Swapping side chains in a nanobody against SepF

The target is the archaeal cell division protein SepF.

Target sequence: MQKESEKTIYLKAYPIKSYEEVKKVKDDVQAGNIVIIRFTPLVKKSLDELSKSVEELYKFVMSTGGDIARLGEDRIVITPPGIRIYREGGLKY

Starting nanobody, numbered sequentially along its chain: QVQLQESGGGLVQPGGSLRLSCAASGFTDDVTIMSWVRQAPGEGREWVSSIFIRSGRIYYDDSVKGRFTIARDNVKNTLYLLMDSLKSDDTAVYYCTTVLLYDGRIHLPIVWGQGTQVTVSS

Co-folded model of the target and the binder:
Amino acid sequence: MQKESEKTIYLKAYPIKSYEEVKKVKDDVQAGNIVIIRFTPLVKKSLDELSKSVEELYKFVMSTGGDIARLGEDRIVITPPGIRIYREGGLKY
Amino acid sequence: QVQLQESGGGLVQPGGSLRLSCAASGFTDDVTIMSWVRQAPGEGREWVSSIFIRSGRIYYDDSVKGRFTIARDNVKNTLYLLMDSLKSDDTAVYYCTTVLLYDGRIHLPIVWGQGTQVTVSS
């Protein structure tokens, strides 16, 4: 009766408008989702809040085993454990 | 490391114009956003304008839109704020700032200049 094997992993993309919204980002990633945040509203509000928010998300992924990377100039992608962001680091083409 | 020095502030009458400059040294490819932020006496810091270095996208606070122009000289690594139609409410210390984003390691050091005073009075 219960379909426990059916679980949707969402890719959630949304702006972050304040430091307080970092909790929502962490909750979404902890639920197993990939989150892409657009941080332009924080640049407009407070560069100190932007710095604080990104540092907190960095510490969060270090503690959970997820991943975090810049996506373009105004977005950051955050992933749960088991989903890595591919990087062409260390090797020349 | 990035260092910023603002200049061009001063005393101006309402309706007047000023051009602020921000000389940047130690500029690297990690610098992602350059911004102008202002602080009036007894108030918190207020974002004015930003330019995204790679794309050239520009944003303004609604209170300055149409009056202020942010511009960048890539050769001299200098950020400008061209201020027209100045009002008494524009009186503040104006700061230049950068945001650095490292692609392989997320670390957002924000670098600030020392500020330049703009005073608009009749």
């Amino acid at each position: 009766m219960q379909k426990e094997s059916e679980k949707t992993i969402y890719l959630k993309a949304y702006p972050i408008k304040s430091y307080e919204e970092v909790k929502k980002v962490k909750d979404d990633v902890q639920a197993g989702n990939i989150v892409i945040i657009r941080f332009t509203p924080l640049v407009k509000k407070s560069l100190d809040e932007l710095s604080k928010s990104v540092e907190e998300l960095y510490k969060f992924v270090m503690s959970t085993g997820g991943d975090i990377a810049r996506l373009g100039e105004d977005r950051i992608v955050i992933t749960p454990p088991g989903i890595r962001i591919y990087r062409e680091g260390g090797l020349k083409y | 490391q990035v260092q910023l020095q603002e200049s061009g502030g001063g005393l101006v009458q309402p309706g007047g114009s000023l051009r602020l400059s921000c000389a940047a040294s130690g500029f690297t490819d990690d610098v992602t956003i350059m911004s102008w932020v202002r602080q009036a006496p007894g108030e918190g810091r207020e974002w004015v304008s930003s330019i995204f270095i790679r794309s050239g996208r520009i944003y303004y606070d609604d209170s300055v839109k149409g009056r202020f122009t942010i511009a960048r000289d890539n050769v001299k690594n200098t950020l400008y704020l061209l201020m027209d139609s100045l009002k008494s409410d524009d009186t503040a210390v104006y700061y230049c700032t950068t945001v650095l984003l490292y692609d392989g390691r997320i670390h957002l050091p924000i670098v600030w200049g020392q500020g330049t005073q703009v005073t608009v009075s009749s």

All structures and binding effects here are predicted by computation, and none is measured in a laboratory.

Mutant 1. What happens on changing the binder's threonine 32 to valine, in CDR1?

Prediction: The mutant ranks better and becomes the parent sequence, on which further swaps are made. Thr32 hydrogen-bonds to target Arg70, whereas Val32 only grazes Arg70 and Glu73. Elsewhere, binder Trp112 gains packing on target Leu47 and binder Ile106 leaves target Val54, so the benefit may be indirect.

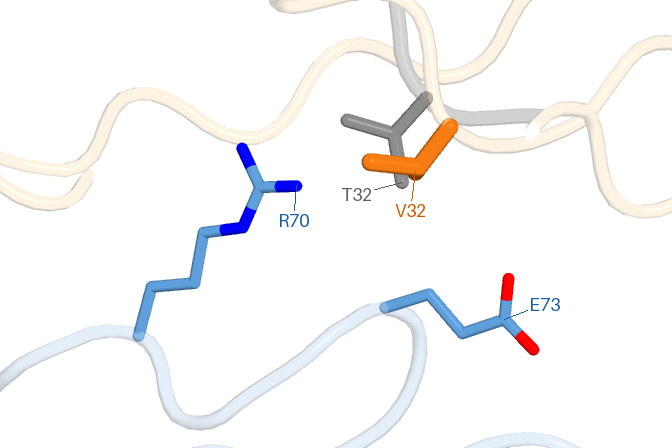
Threonine 32 (gray) to valine (orange), with target Arg70 and Glu73 in blue. These views use one predicted model apiece and draw its polar contacts as dashes; a bond that most other predictions lack is treated as absent in the text.

Mutant 2. What if we return valine 32 to threonine and change isoleucine 53 to valine, in CDR2?

Prediction: Predicted affinity is lower, and the parent sequence stays. Thr32 rests against target Glu73, while binder Trp112 loses target Leu47. Neither side chain at binder position 53 makes a lasting contact, which suggests the reversal is responsible.

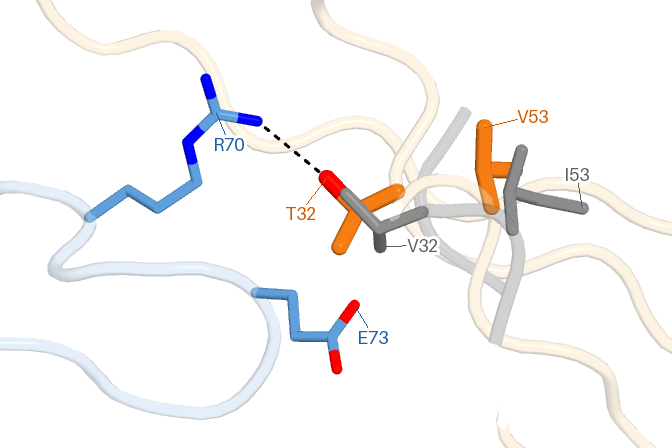
Valine 32 to threonine and isoleucine 53 to valine, with target Arg70 and Glu73.

Mutant 3. How about isoleucine 53 to leucine with glycine 104 to arginine, in CDR3?

Prediction: This is a predicted gain, and both swaps are kept. Gly104 hardly reaches target Tyr93, but Arg104 packs against it and forms a backbone hydrogen bond. Leu53 brushes target Glu73, and binder Ile106 gains target Tyr58. Either swap could contribute.

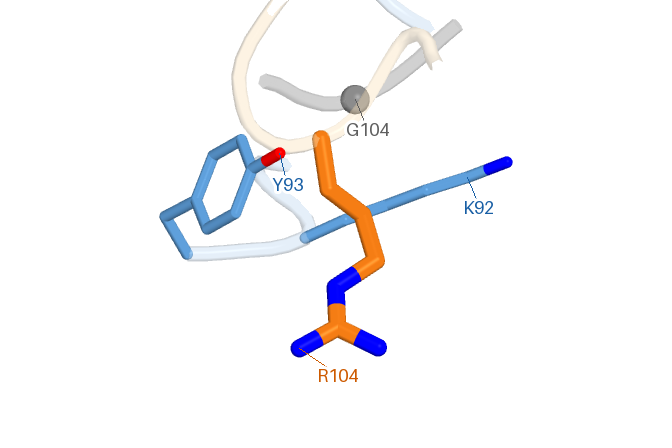
Glycine 104 to arginine, with target Lys92 and Tyr93.

Mutant 4. What follows from arginine 105 to proline and isoleucine 110 to valine, both in CDR3?

Prediction: The pair is computed to be favorable and joins the parent sequence. Pro105 gives up arginine's salt bridge to target Glu55 but still lies against Tyr58, and Val110 retains target Leu47. Proline may stiffen the loop enough to offset both the lost bridge and binder Arg104's new proximity to the like-charged target Arg87.

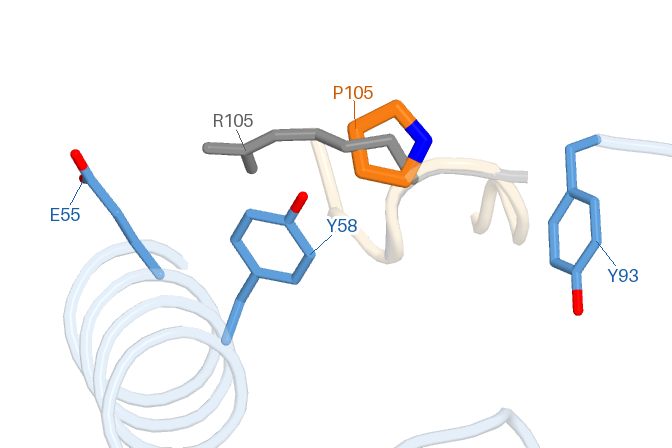
Arginine 105 to proline, with target Glu55, Tyr58 and Tyr93.

Mutant 5. What do valine 31 to threonine and isoleucine 33 to valine in CDR1 do alongside isoleucine 106 to leucine in CDR3?

Prediction: The ranking is about the same, so none is kept. Binder position 31 still has no lasting contact, and Val33 preserves packing on target Val43. Leu106 trades the target's helical Val54 and Tyr58 for strand residue Arg70, retaining Ile68, Ala69 and Ile76. Binder Asp103 switches from packing against target Arg70 to hydrogen-bonding with its backbone.

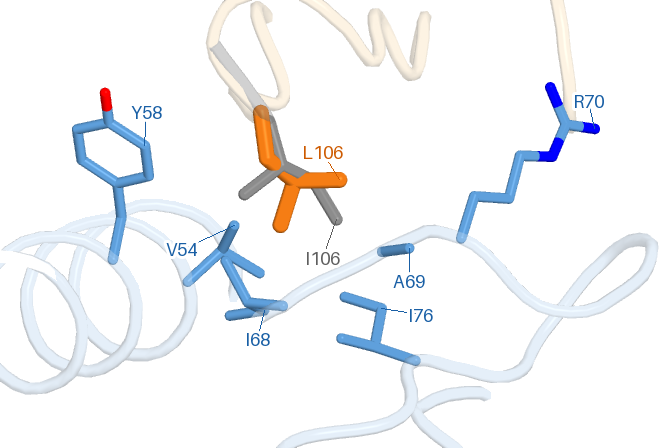
Isoleucine 106 to leucine, with target Val54, Tyr58, Ile68, Ala69, Arg70 and Ile76.

Mutant 6. What about leucine 100 to serine, in CDR3?

Prediction: Predicted affinity is essentially unchanged, and the parent sequence stands. Neither side chain steadily touches SepF, which probably explains why a small polar residue can replace a hydrophobic one.

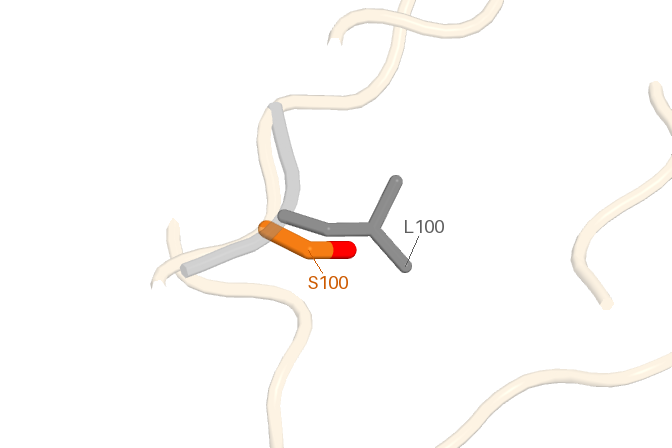
Leucine 100 to serine, with no target residue near enough to draw.

Mutant 7. How does the binder respond to valine 32 to threonine, arginine 104 to glycine and proline 105 to arginine?

Prediction: It is predicted to bind worse, and the swaps are dropped. Thr32 packs against target Arg70, and Gly104 removes the charge beside target Arg87. However, Arg105 only skims target Tyr58, and binder Ile106 loses that ring too. Amid other rearrangements, looser packing there may outweigh a new salt bridge from binder Arg45 to target Asp48.

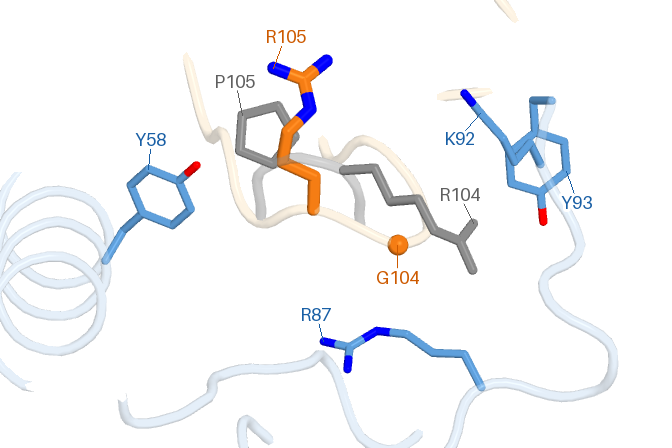
Arginine 104 to glycine and proline 105 to arginine, with target Tyr58 and Arg87.

Mutant 8. What comes of valine 99 to methionine and proline 105 to alanine, in CDR3?

Prediction: The predicted loss is large, and neither is kept. In the parent sequence, Val99 sits against target Leu47 and Pro105 against target Tyr58. The mutant cannot be placed reliably on SepF, so no new contacts are available to explain the result.

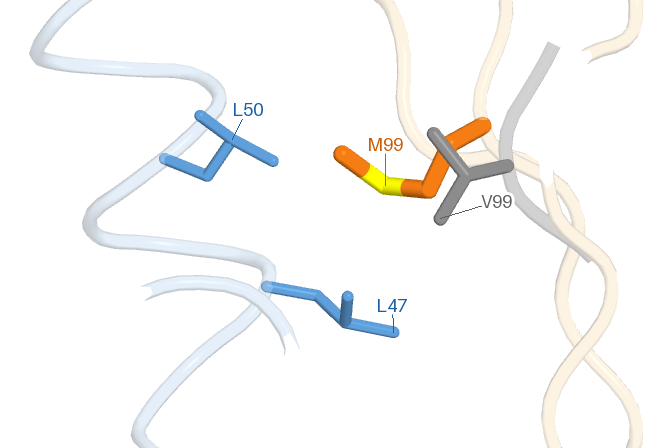
Valine 99 to methionine, with target Leu47 and Leu50.

Mutant 9. What if CDR3 takes leucine 101 to glutamate and proline 105 to methionine?

Prediction: The mutant ranks far worse and is set aside. Leu101 packs against target Phe39 and Arg70, with a backbone hydrogen bond to the latter. Glu101 gains a salt bridge to that arginine but loses the hydrogen bond and the phenylalanine contact, plausibly a poor trade at a partly hydrophobic site. Met105 keeps target Tyr58, although binder Ile106 loses it, so both swaps may matter.

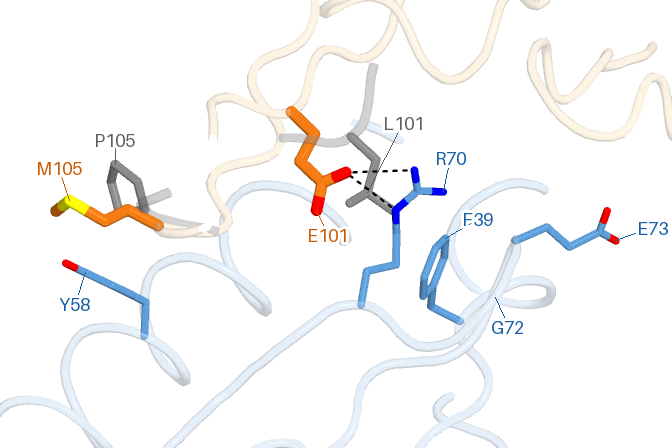
Leucine 101 to glutamate and proline 105 to methionine, with target Phe39, Tyr58 and Arg70.

Mutant 10. How does isoleucine 33 to valine fare with histidine 107 to arginine, in CDR3?

Prediction: The pair is computed to be roughly neutral and is not adopted. Val33 covers target Val43 as isoleucine does. His107 only grazes target Val54 and Arg107 finds no steady partner, so little seems to be at stake there.

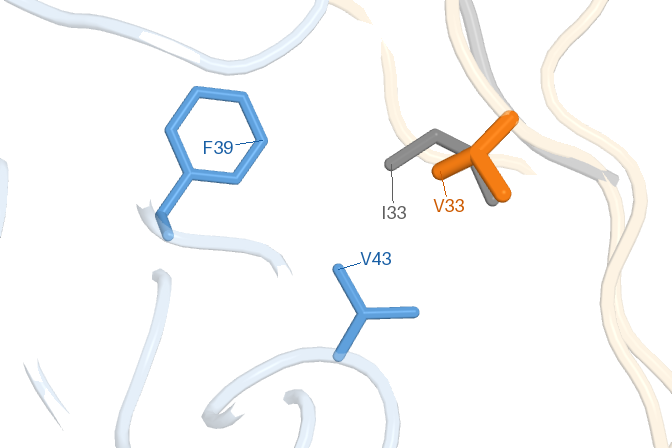
Isoleucine 33 to valine, with target Phe39 and Val43.

Mutant 11. What happens with leucine 101 to tryptophan, isoleucine 106 to valine and valine 110 to tryptophan?

Prediction: Predicted affinity is much lower, and the parent sequence stays. Trp101 adds target Ile76 to leucine's contacts, and Trp110 adds target Asp48 and a hydrogen bond to Ser51. Yet Val106 holds only target Ile68 out of a broad patch, and the binder shifts, with its Thr97 leaving target Leu47. The bulky rings may displace it while valine underfills its site.

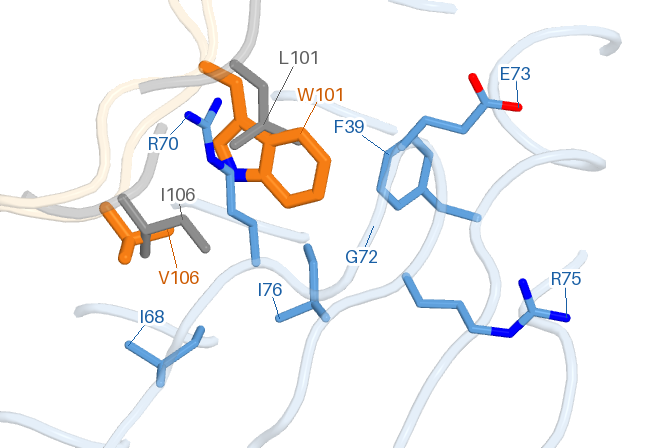
Leucine 101 to tryptophan and isoleucine 106 to valine, with target Phe39, Ile68, Arg70 and Ile76.

Mutant 12. What about arginine 104 to glutamine, isoleucine 106 to valine and leucine 108 to aspartate, all in CDR3?

Prediction: The combination is computed to be unfavorable and is dropped. Gln104 removes the charge near target Arg87, but Val106 merely brushes target Tyr58. Asp108 hydrogen-bonds to target Ser51 in place of leucine's packing on Phe39, Leu50 and Val54, and the binder shifts. Lost hydrophobic contact is a likely cause.

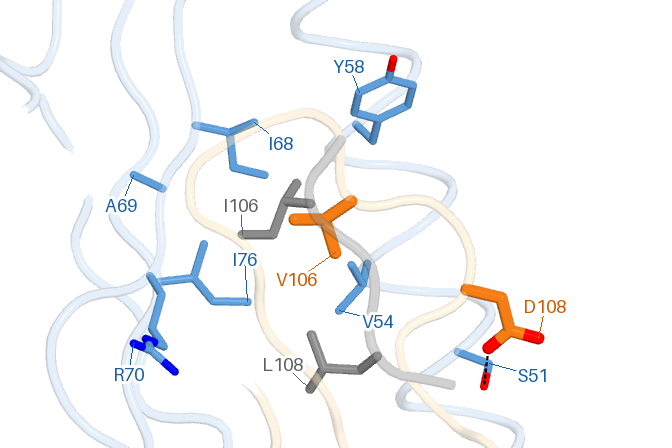
Isoleucine 106 to valine and leucine 108 to aspartate, with target Ser51, Val54 and Tyr58.

Mutant 13. What is the effect of phenylalanine 52 to methionine, in CDR2, with isoleucine 106 to methionine?

Prediction: This is a predicted loss, so neither is kept. Phe52 spans target Thr40, Glu73 and Asp74, whereas Met52 reaches only Glu73. Met106 keeps isoleucine's partners and adds target Arg70. The missing ring may be the cost, though methionine's flexibility could matter at either site.

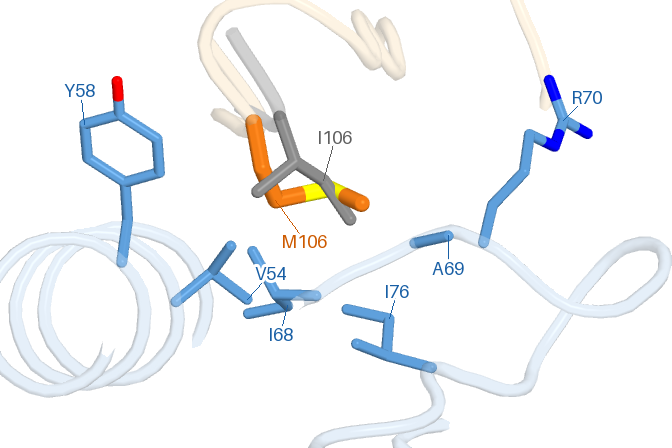
Isoleucine 106 to methionine, with target Val54, Tyr58, Ile68, Ala69, Arg70 and Ile76.

Mutant 14. How do arginine 104 to proline and histidine 107 to arginine fare together?

Prediction: The mutant ranks about level with the parent sequence, which stays. Neither new residue holds a target contact. The like-charge pairing with target Arg87 disappears and binder Asp103 hydrogen-bonds to the backbone of target Arg70, without evident net benefit.

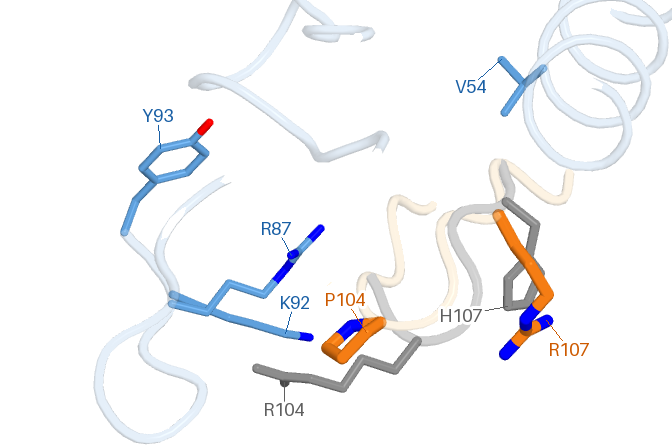
Arginine 104 to proline and histidine 107 to arginine, with target Val54 and Arg87.

Mutant 15. What results from isoleucine 33 to threonine plus, in CDR2, serine 50 to isoleucine and phenylalanine 52 to lysine?

Prediction: The mutant is predicted to bind far worse and is discarded. Thr33 nearly loses target Val43, while Ile50 packs on target Val43 and Lys44, going beyond serine's light touch. Lys52 keeps phenylalanine's partners and adds a salt bridge to target Asp74. These contacts do not readily explain so large a loss.

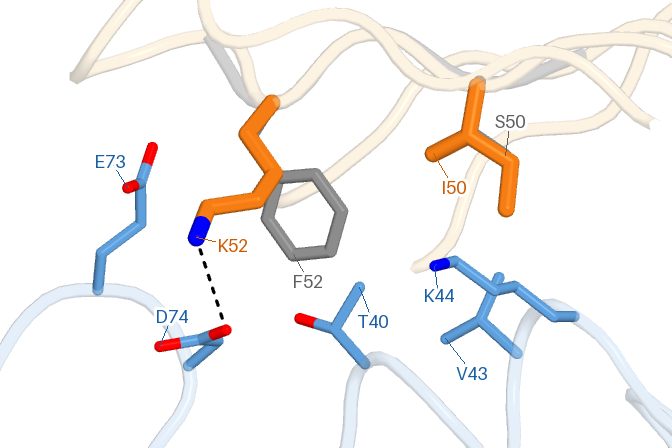
Phenylalanine 52 to lysine and serine 50 to isoleucine, with target Thr40, Val43, Lys44, Glu73 and Asp74.

Mutant 16. What if we combine isoleucine 33 to valine, leucine 100 to serine and isoleucine 106 to leucine?

Prediction: Predicted affinity is higher, and all three are kept. Val33 retains target Val43, Ser100 has no steady contact, and Leu106 again trades target Val54 and Tyr58 for Arg70. Binder Val99 gains target Leu50, and binder Leu101 gains target Ile76. Each swap appears earlier in a neutral mutant, so the added packing may depend on their combination.

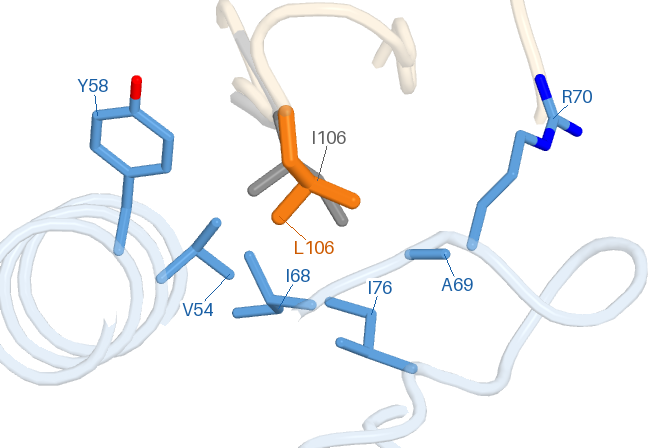
Isoleucine 106 to leucine, with target Val54, Tyr58, Ile68, Ala69, Arg70 and Ile76.

Mutant 16 is the best design overall, ranking far better than the start, with a confidently predicted interface. It carries Val32, Val33, Leu53, Ser100, Arg104, Pro105, Leu106 and Val110.

Final sequence: QVQLQESGGGLVQPGGSLRLSCAASGFTDDVVVMSWVRQAPGEGREWVSSIFLRSGRIYYDDSVKGRFTIARDNVKNTLYLLMDSLKSDDTAVYYCTTVSLYDRPLHLPVVWGQGTQVTVSS

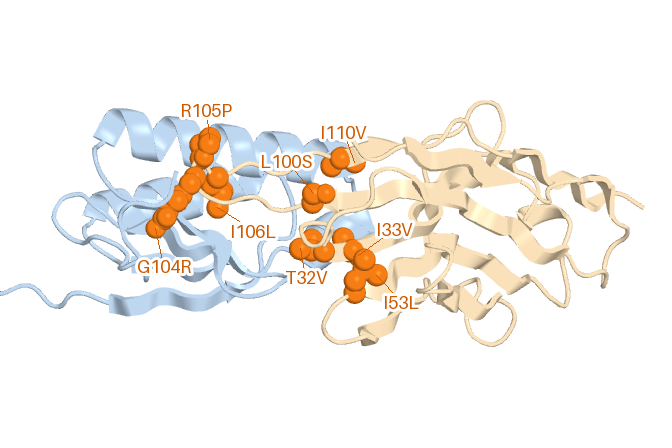
The final complex, with SepF pale blue, the binder pale orange and side chains that differ from the start as orange spheres.

Against SepF, the predictions favor a CDR3 with medium-sized hydrophobic side chains. Binder Leu101 meets target Phe39, Arg70 and Ile76, Leu106 lies on the target strands around Ile68, and Leu108 covers target Phe39, Leu50 and Val54. Binder Val99, Val110 and Trp112 pack along the target helix at Leu47 and Leu50, with Pro105 against target Tyr58. In the other loops, they favor valine at binder position 32, valine or isoleucine at 33 against target Val43, and phenylalanine at 52 across target Thr40, Glu73 and Asp74. Binder positions 100, 104 and 107 appear more tolerant.

The predictions argue against charge at binder positions 52, 101 and 108, extra bulk at 99, 101 and 110, and shortening 106 to valine, although each warning comes from combined swaps. Mutants that gain a salt bridge or hydrogen bond while giving up hydrophobic packing repeatedly rank worse.